The target, a proteinase inhibitor from Ranunculales, presents a chemically mixed site. Aromatic side chains from its strands and loops lie among lysines, aspartates and exposed backbone groups. An antibody Fv must cover the nonpolar surfaces while finding partners for any polar groups it removes from water.

Target sequence: MGYPPCKSIGCDITKASWPELVGKPGAQAKATIEREAPGVRAIIILKTDPYIQDFCCNRVWVFVNPDSRKTVAWAPKIG

Starting Fv: VH: QVQLVQSGAEVKKPGASVKVSCKAFGYDSTPYSIHWVRQAPGQGLEWVGWIQPHNGATNYAQKFQGRVTMTRDTSISTAYMELSRLRSDDTAVYYCARRDFASPYLDIWGQGTMVTVSS VL: DIQMTQSPSSVSASVGDRVTIACRASESIGSKLNWYQQRPGKAPQLLIYAASNLHSGVPSRFSGSGSGTDFTLTINSLQPEDFATYYCQQLKKTPYTFGGGTKLEIK

The predicted pose of the binder on its target:
């Protein structure tokens, strides 16, 4: 699966944060985010892994705990 | 309540090293990067680098490569910046500031740590 | 490295005045531009992020505009507490450089 190019401007952002997804399985959170925000790619990453902090208005990092369920650790947000 | 508290002022001779601490209070520090910014007396702000405390990743301005090391101790919510081979033009106030993993800004700054390098 | 040029370097103004401060980037930074206020002896404080968004708790007399390379900070109806130094900062790419600052002094 390829990553969409990072967009720094030109996004029509109607929802920017998903605090309700904390504690949910990461895969479920990804599906919810991409359904609720068409054009946004949610990227699952372990909270212990390095990440790029270049702000993308079409991206949501979904940081997950390294447990067996990969539960969402922090409220997912556009960025 | 949310705050970053830095270690106290330091006076150093040229050639020495200094290590400044930045302790987080009142929030879960793990999703935030810590940026270091310095300000020489009477001068503007200069970005030094960042650390992502939860994974230890760093990024340094090229000017400081080879002389700066940023580390952390997550058990006490503290980030560190060490600058070696000090010279007089390193005299500055050194600030830490936080940035949420998704936010495009530095919202909370420490009070600053004065580092004076003099013979 | 992206160079950030602020103008003017200083400005004298009276309470109630409208003041405009400019910031220019050496290449397009989109809207990845923040404004900070620094009072003497204090750490900088965020005023505006992403060119035009007021940070929580910042008075509405502050506003930001611009995109690409040219940005402005405007203070409407200047208040005594606004006498400070203002910095822009780009967050497009590292090193996240600041402008040289604009010192706002009371006339």
């Amino acid at each position: 699966m390829g990553y969409p190019p990072c967009k720094s401007i030109g996004c029509d952002i109607t929802k920017a944060s998903w605090p309700e997804l904390v504690g949910k399985p990461g895969a479920q959170a990804k599906a919810t985010i991409e359904r609720e925000a068409p054009g946004v790619r949610a990227i699952i990453i372990l909270k212990t892994d390095p990440y790029i902090q270049d702000f993308c208005c079409n991206r949501v990092w979904v940081f997950v705990n390294p447990d067996s369920r990969k539960t969402v650790a922090w409220a997912p947000k556009i960025g | 309540q949310v705050q970053l508290v830095q270690s106290g002022a330091e006076v150093k001779k040229p050639g020495a090293s200094v290590k400044v601490s930045c302790k987080a209070f009142g929030y879960d520090s793990t999703p935030y990067s810590i940026h270091w910014v310095r300000q020489a007396p009477g001068q503007g702000l200069e970005w030094v680098g960042w650390i992502q405390p939860h994974n230890g990743a760093t990024n340094y301005a090229q000017k400081f490569q080879g002389r700066v090391t940023m580390t952390r101790d997550t058990s006490i919510s503290t980030a560190y910046m060490e600058l070696s081979r000090l010279r007089s033009d390193d005299t500055a106030v050194y600030y830490c500031a936080r940035r949420d993993f998704a936010s495009p800004y530095l919202d909370i700054w420490g009070q600053g740590t004065m580092v004076t390098v003099s013979s | 490295d992206i160079q950030m040029t602020q103008s003017p370097s200083s400005v004298s103004a009276s309470v109630g005045d409208r003041v405009t401060i400019a910031c220019r980037a050496s290449e397009s930074i989109g809207s990845k531009l923040n404004w900070y206020q620094q009072r003497p002896g204090k750490a900088p404080q965020l005023l505006i992020y992403a060119a035009s968004n007021l940070h929580s708790g910042v008075p509405s007399r502050f506003s930001g505009s611009g995109s690409g390379t040219d940005f402005t900070l405007t203070i409407n109806s200047l208040q005594p507490e606004d006498f400070a130094t203002y910095y822009c900062q780009q967050l497009k790419k590292t090193p996240y450089t600041f402008g040289g600052g604009t010192k706002l002094e009371i006339k």

Numbering is sequential along each chain, and binder residues are marked heavy or light. All structures and binding effects described here are computed predictions, and none has been measured.

## Variant 1: heavy R99H

In the starting design, heavy R99 of CDR-H3 rests against target Q53. What does R99H do?

Result: The substitution is predicted to be beneficial, and this variant becomes the running best. Histidine keeps the contact with target Q53 and adds hydrogen bonds to it through both backbone and side chain. The compact ring may fit beside the glutamine better than a long arginine. Elsewhere, CDR-H1 gains contacts with target Y51, F63 and W74, while heavy H54, light K32 and light Y96 give up some interactions.

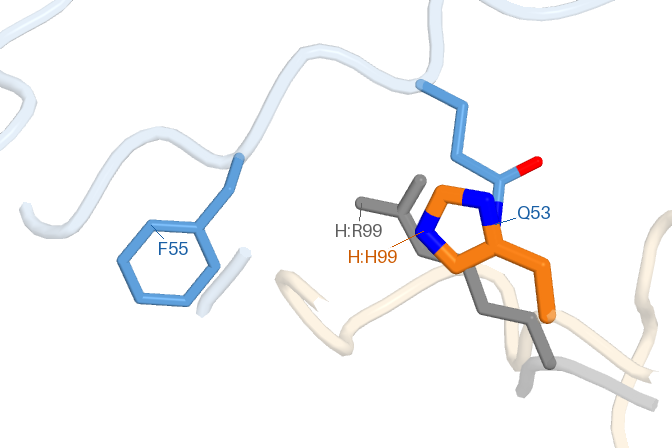
Heavy R99H beside target Q53 and F55, with the old side chain in gray, the new one in orange and target residues in blue. In every panel, a dashed line is a polar contact in that particular model; the text counts only contacts that most of the models share.

## Variant 2: heavy T30D

Heavy T30 in CDR-H1 only grazes target W74 and K77. How does T30D, which brings a negative charge, fare?

Result: It is predicted to be deleterious. The variant has no reliable modelled pose, so contacts cannot explain the loss. A nearby lysine is evidently no guarantee that an acid helps.

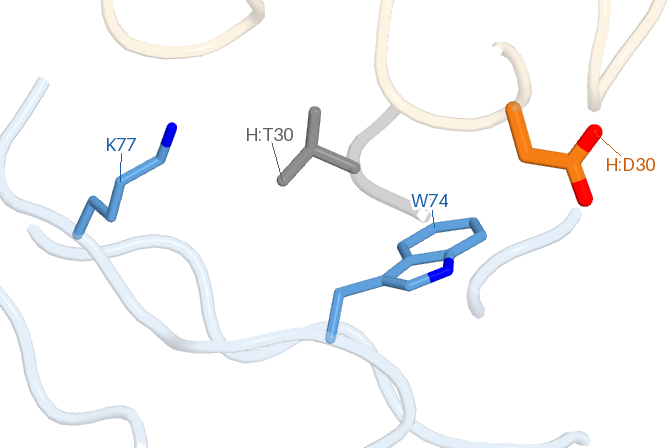
Heavy T30D laid onto the earlier design's pose, with target W74 and K77.

## Variant 3: heavy S103A

Heavy S103 in CDR-H3 makes marginal contact with target F55. What follows when S103A removes its hydroxyl?

Result: A deleterious effect is predicted. Alanine has no lasting contact with the target. The hydroxyl may support the loop's shape or hydration, but the contacts do not settle this.

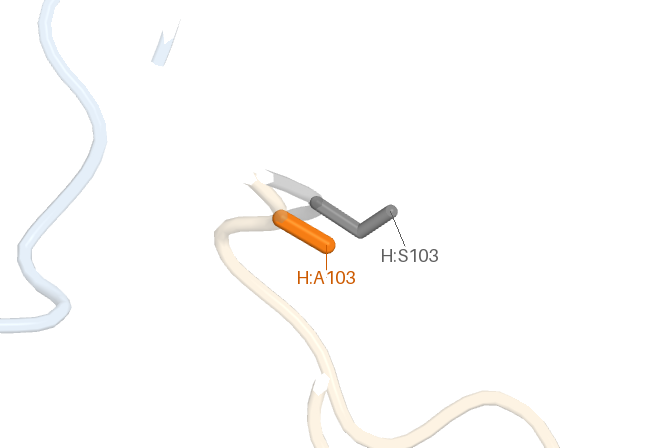
Heavy S103A, with no target residue near enough to draw.

## Variant 4: heavy Q52I

Heavy Q52 in CDR-H2 lies against target Y51 and hydrogen bonds to its backbone. What is the effect of Q52I?

Result: Isoleucine is predicted to be strongly deleterious, and the binder's placement becomes uncertain. A branched hydrocarbon cannot replace the amide's hydrogen bond, which probably leaves a target backbone group without a partner.

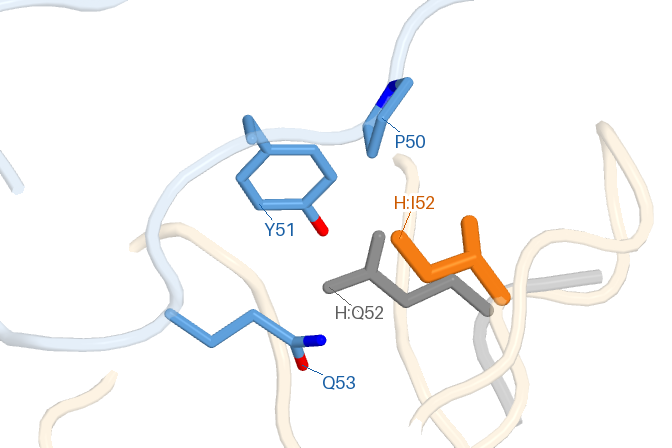
Heavy Q52I with target P50, Y51 and Q53.

## Variant 5: heavy F101N

Heavy F101 in CDR-H3 nestles among target Y51, W61, F63 and K77. How does F101N compare with the running best?

Result: This variant is predicted to be strongly deleterious, with no dependable bound arrangement. Small, polar asparagine presumably cannot fill the aromatic hollow that the phenyl ring occupies.

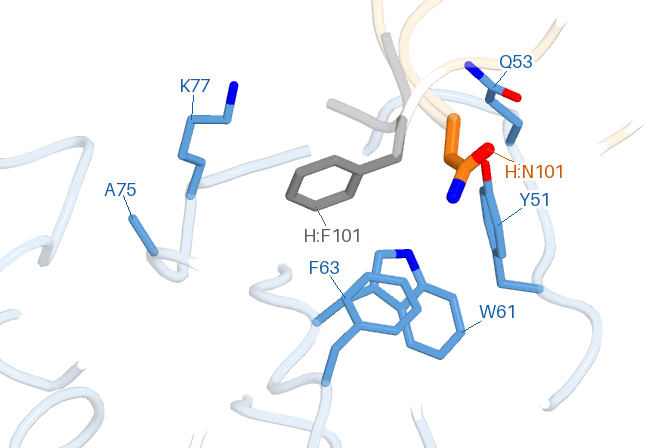
Heavy F101N overlaid on the earlier pose, with target Y51, Q53, W61, F63, A75 and K77.

## Variant 6: heavy S29M

The backbone of heavy S29 in CDR-H1 hydrogen bonds to target W74. What happens with the longer side chain of S29M?

Result: The change is predicted to be strongly deleterious, and no convincing pose emerges. Methionine has the same backbone groups, but its bulk may shift the loop that positions them.

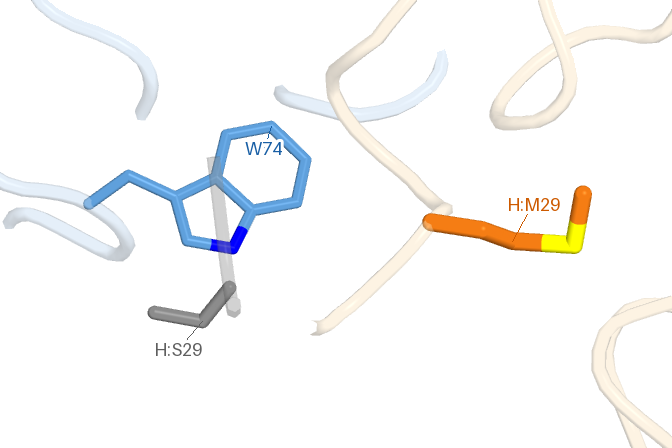
Heavy S29M placed on the earlier pose, beside target W74.

## Variant 7: four substitutions

This variant combines heavy S29D and T30D with light S31Y and K92Y. Heavy S29 bonds to target W74 through its backbone, and heavy T30 skims target W74 and K77. Light S31 in CDR-L1 brushes target I9, while light K92 in CDR-L3 has no regular partner on the target. What is the net effect?

Result: The set is predicted to be beneficial, and all four substitutions enter the running best. Heavy D29 keeps the backbone bond, heavy D30 forms a salt bridge with target K77, and light Y31 lies against target I9. Light Y92 makes no stable contact. Meanwhile heavy D100 loses its salt bridge to target K77, and heavy P31 loses contact with target Y51.

The new charge pairing and added nonpolar contact may both help, but no single substitution can take the credit. Since heavy T30D alone is predicted to be deleterious, its companions either change its effect or outweigh it.

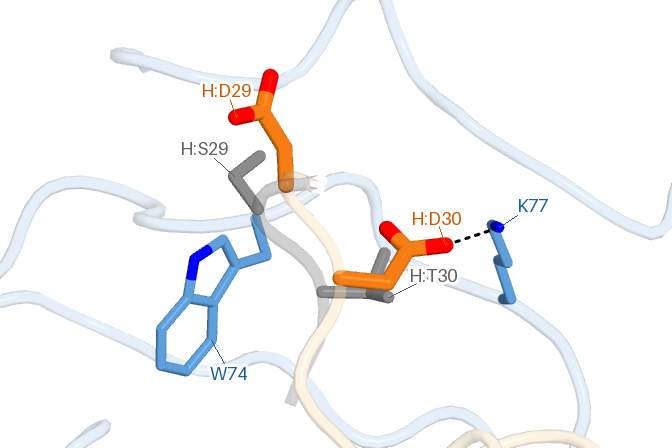
Heavy T30D and S29D with target W74 and K77.

## Variant 8: four substitutions

Here heavy Y32G, N55S and F101V accompany light K32P. Heavy Y32 lightly touches target Y51, heavy N55 meets target T48 and D49 and bonds to the latter's backbone, and heavy F101 fills the aromatic hollow. Light K32 hydrogen bonds to the backbone of target D54. How does the combination fare?

Result: It is predicted to be strongly deleterious. Heavy V101 reaches only target Y51, and light P32 loses hold of the target. Heavy G32 still grazes target Y51, and heavy S55 touches target D49 and P50 without the hydrogen bond. New bonds from heavy P31 and H54 do not compensate. The underfilled hollow is a plausible cause, though it is not isolated here.

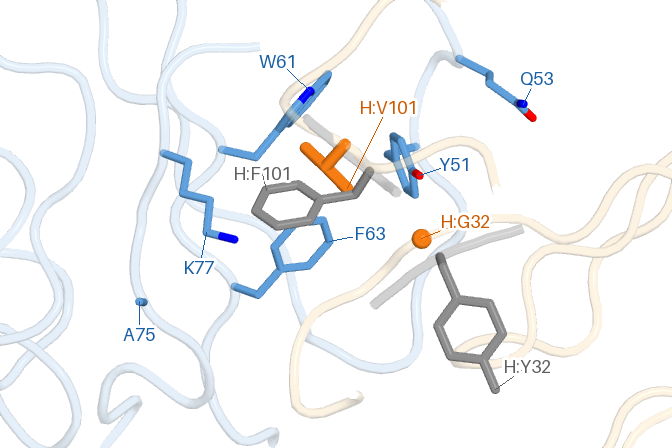
Heavy F101V and Y32G with target Y51, Q53, W61, F63, A75 and K77.

## Variant 9: heavy Q52F

Heavy Q52 still contacts target Y51 and bonds to its backbone. What does the aromatic ring of Q52F do beside that tyrosine?

Result: Phenylalanine is predicted to be strongly deleterious, leaving the complex poorly defined. Two differently shaped nonpolar residues now give the same outcome, suggesting that glutamine's hydrogen bond matters.

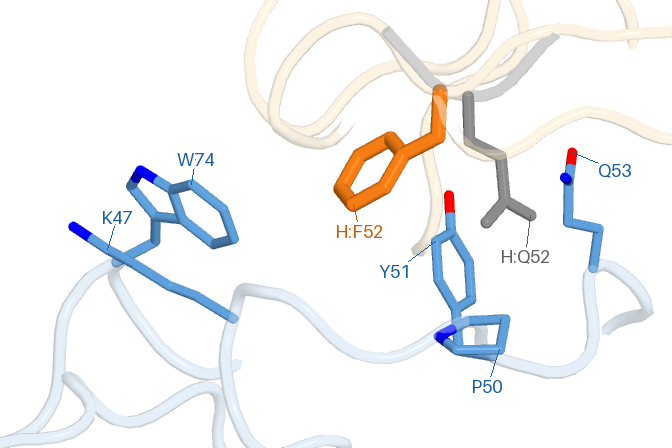
Heavy Q52F with target K47, P50, Y51, Q53 and W74.

## Variant 10: light K32D

Light K32 in CDR-L1 donates a hydrogen bond to the backbone of target D54. What comes of reversing its charge with K32D?

Result: The reversal is predicted to be strongly deleterious. Aspartate bonds to target S8 instead. It cannot donate to a backbone carbonyl as lysine does, and the acidic target D54 probably repels it.

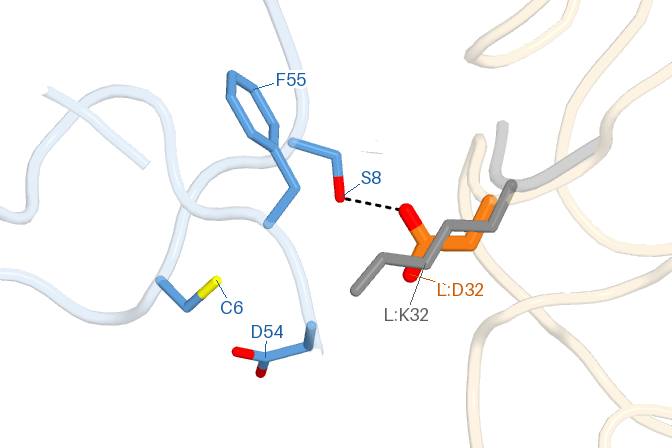
Light K32D with target C6, S8, D54 and F55.

## Variant 11: heavy P53M

Heavy P53 sits between two contacting residues of CDR-H2 but has no consistent target contact itself. Does P53M matter?

Result: Methionine is predicted to be beneficial and joins the running best. It makes no persistent contact either, and a backbone hydrogen bond from heavy D100 to target Q53 disappears. The contacts do not explain the gain, although replacing a rigid proline might let the loop settle more comfortably.

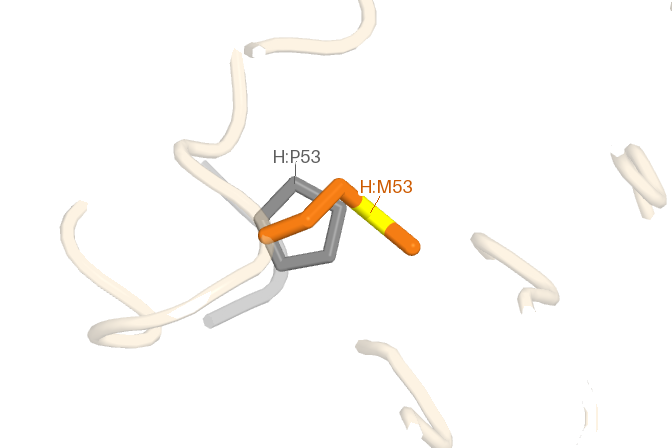
Heavy P53M, with no target residue close enough to show.

## Variant 12: heavy H99R

Heavy H99 now leans on target Q53. What happens when H99R restores the original residue in this altered setting?

Result: The reversion is predicted to be deleterious, even though arginine touches target Q53 and bonds to its backbone. Histidine is thus favored in two backgrounds, perhaps because its size or lower charge suits the space.

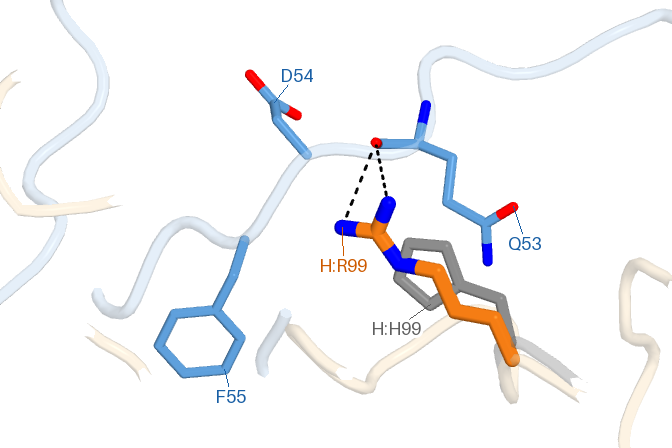
Heavy H99R with target Q53, D54 and F55.

## Variant 13: four substitutions

Heavy Q52 bonds to target Y51, while heavy H54, H99 and A102 touch target W74, Q53 and K77, respectively. What do heavy Q52V, H54L, H99L and A102D do together?

Result: The group is predicted to be strongly deleterious and yields no trustworthy pose. Losing heavy Q52 could be enough, given variants 4 and 9, but the individual effects cannot be separated.

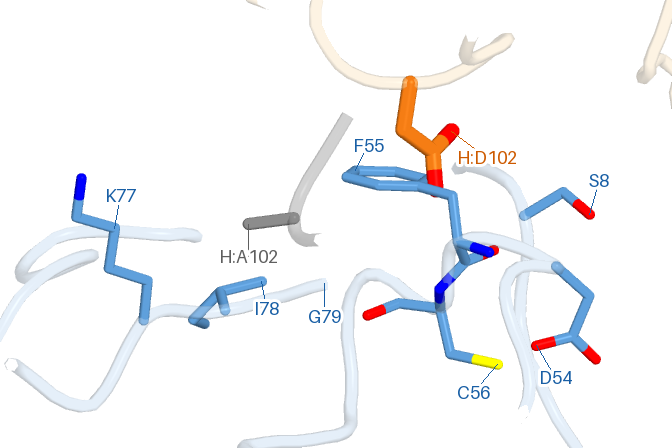
Heavy A102D laid onto the earlier pose, with target residues including D54, F55, K77 and I78.

## Variant 14: heavy D29T

Heavy D29 holds target W74 through a backbone hydrogen bond. How does the uncharged side chain of D29T compare?

Result: A strongly deleterious effect is predicted. Threonine no longer engages the target, the salt bridge from heavy D30 to target K77 breaks, and heavy P31 and N55 lose packing against target F63 and D49, respectively. Heavy D100 regains its bridge to target K77, and heavy D30 and H54 add contacts, without making up the loss. Threonine's branching close to the backbone may reshape CDR-H1. Lost charge alone is a weaker explanation, since serine also supports the backbone bond.

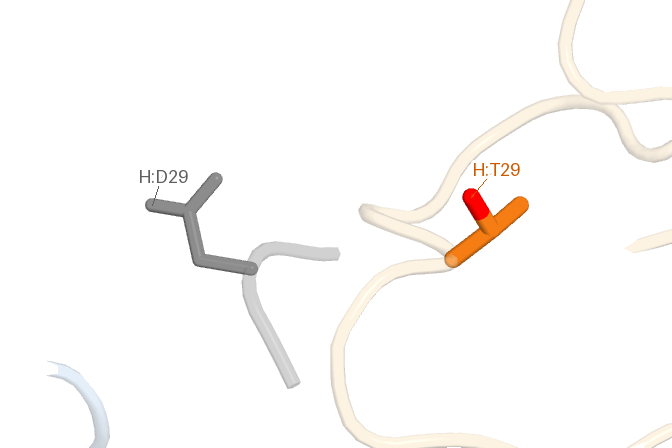
Heavy D29T, with the old binder laid onto the new pose and no target residue near enough to draw.

## Variant 15: four substitutions

Heavy D30 pairs with target K77, heavy A57 touches target P50, heavy F101 occupies the aromatic hollow, and light Y31 covers target I9. What follows from heavy D30F, A57T and F101P with light Y31W?

Result: Together they are predicted to be strongly deleterious. Heavy T57 and light W31 keep their predecessors' partners, and heavy P31 gains target Y51. Heavy F30 trades the salt bridge for packing against target W74 and K77, while heavy P101 retains only target Y51. As in variant 8, the missing ring at heavy 101 is a likely contributor.

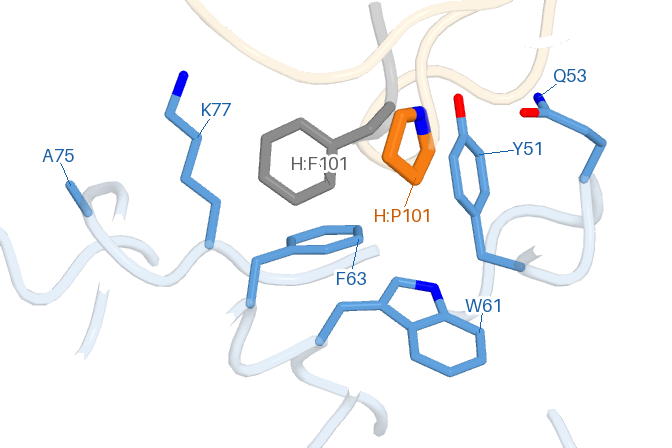
Heavy F101P with target Y51, Q53, W61, F63, A75 and K77.

## Variant 16: heavy P31F

Heavy P31 in CDR-H1 sits against target F63 and W74. How does P31F fare among these rings?

Result: The substitution is predicted to be strongly deleterious, and the binder cannot be placed with confidence. Phenylalanine may be too large, or the loop may depend on proline's rigidity.

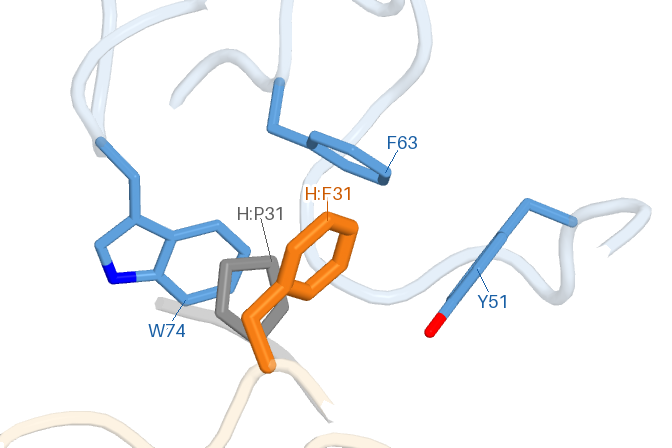
Heavy P31F with target Y51, F63 and W74.

## What the predictions favor

The best design is variant 11, carrying heavy S29D, T30D, P53M and R99H with light S31Y and K92Y. It is predicted to be far better than the start, with moderate confidence in its modelled interface.

Final Fv: VH: QVQLVQSGAEVKKPGASVKVSCKAFGYDDDPYSIHWVRQAPGQGLEWVGWIQMHNGATNYAQKFQGRVTMTRDTSISTAYMELSRLRSDDTAVYYCARHDFASPYLDIWGQGTMVTVSS VL: DIQMTQSPSSVSASVGDRVTIACRASESIGYKLNWYQQRPGKAPQLLIYAASNLHSGVPSRFSGSGSGTDFTLTINSLQPEDFATYYCQQLYKTPYTFGGGTKLEIK

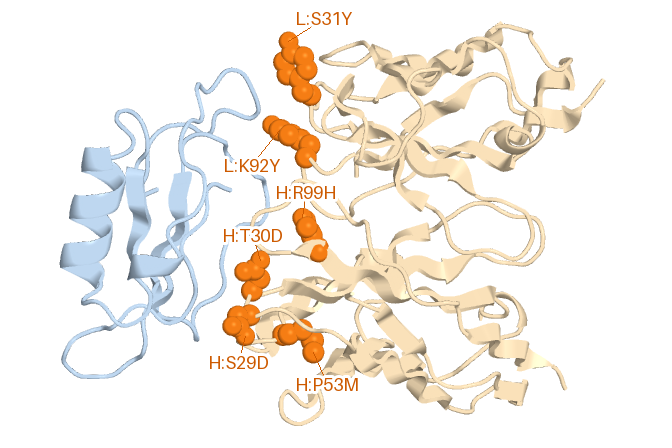
The final complex, with the target in pale blue, the binder in pale orange and side chains that differ from the start as orange spheres.

The predictions favor an aromatic anchor surrounded by well-placed polar groups. Heavy F101 fills the hollow formed by target Y51, W61, F63 and K77. The amide of heavy Q52 bonds to the backbone of target Y51, and histidine suits heavy 99 better than arginine beside target Q53. Light K32 supplies a positive charge, forming both a hydrogen bond and a salt bridge with target D54 in the final model.

In CDR-H1, the preference is for a short, polar residue without beta branching at heavy 29 and for compact proline at heavy 31. Heavy D30 and light Y31 are supported only as part of a combination. Heavy M53 and S103 are favored despite having little or no target contact.

The changes to avoid are shrinking heavy 101, making heavy 52 nonpolar, making light 32 acidic, and placing bulky hydrophobic residues at heavy 29 or 31.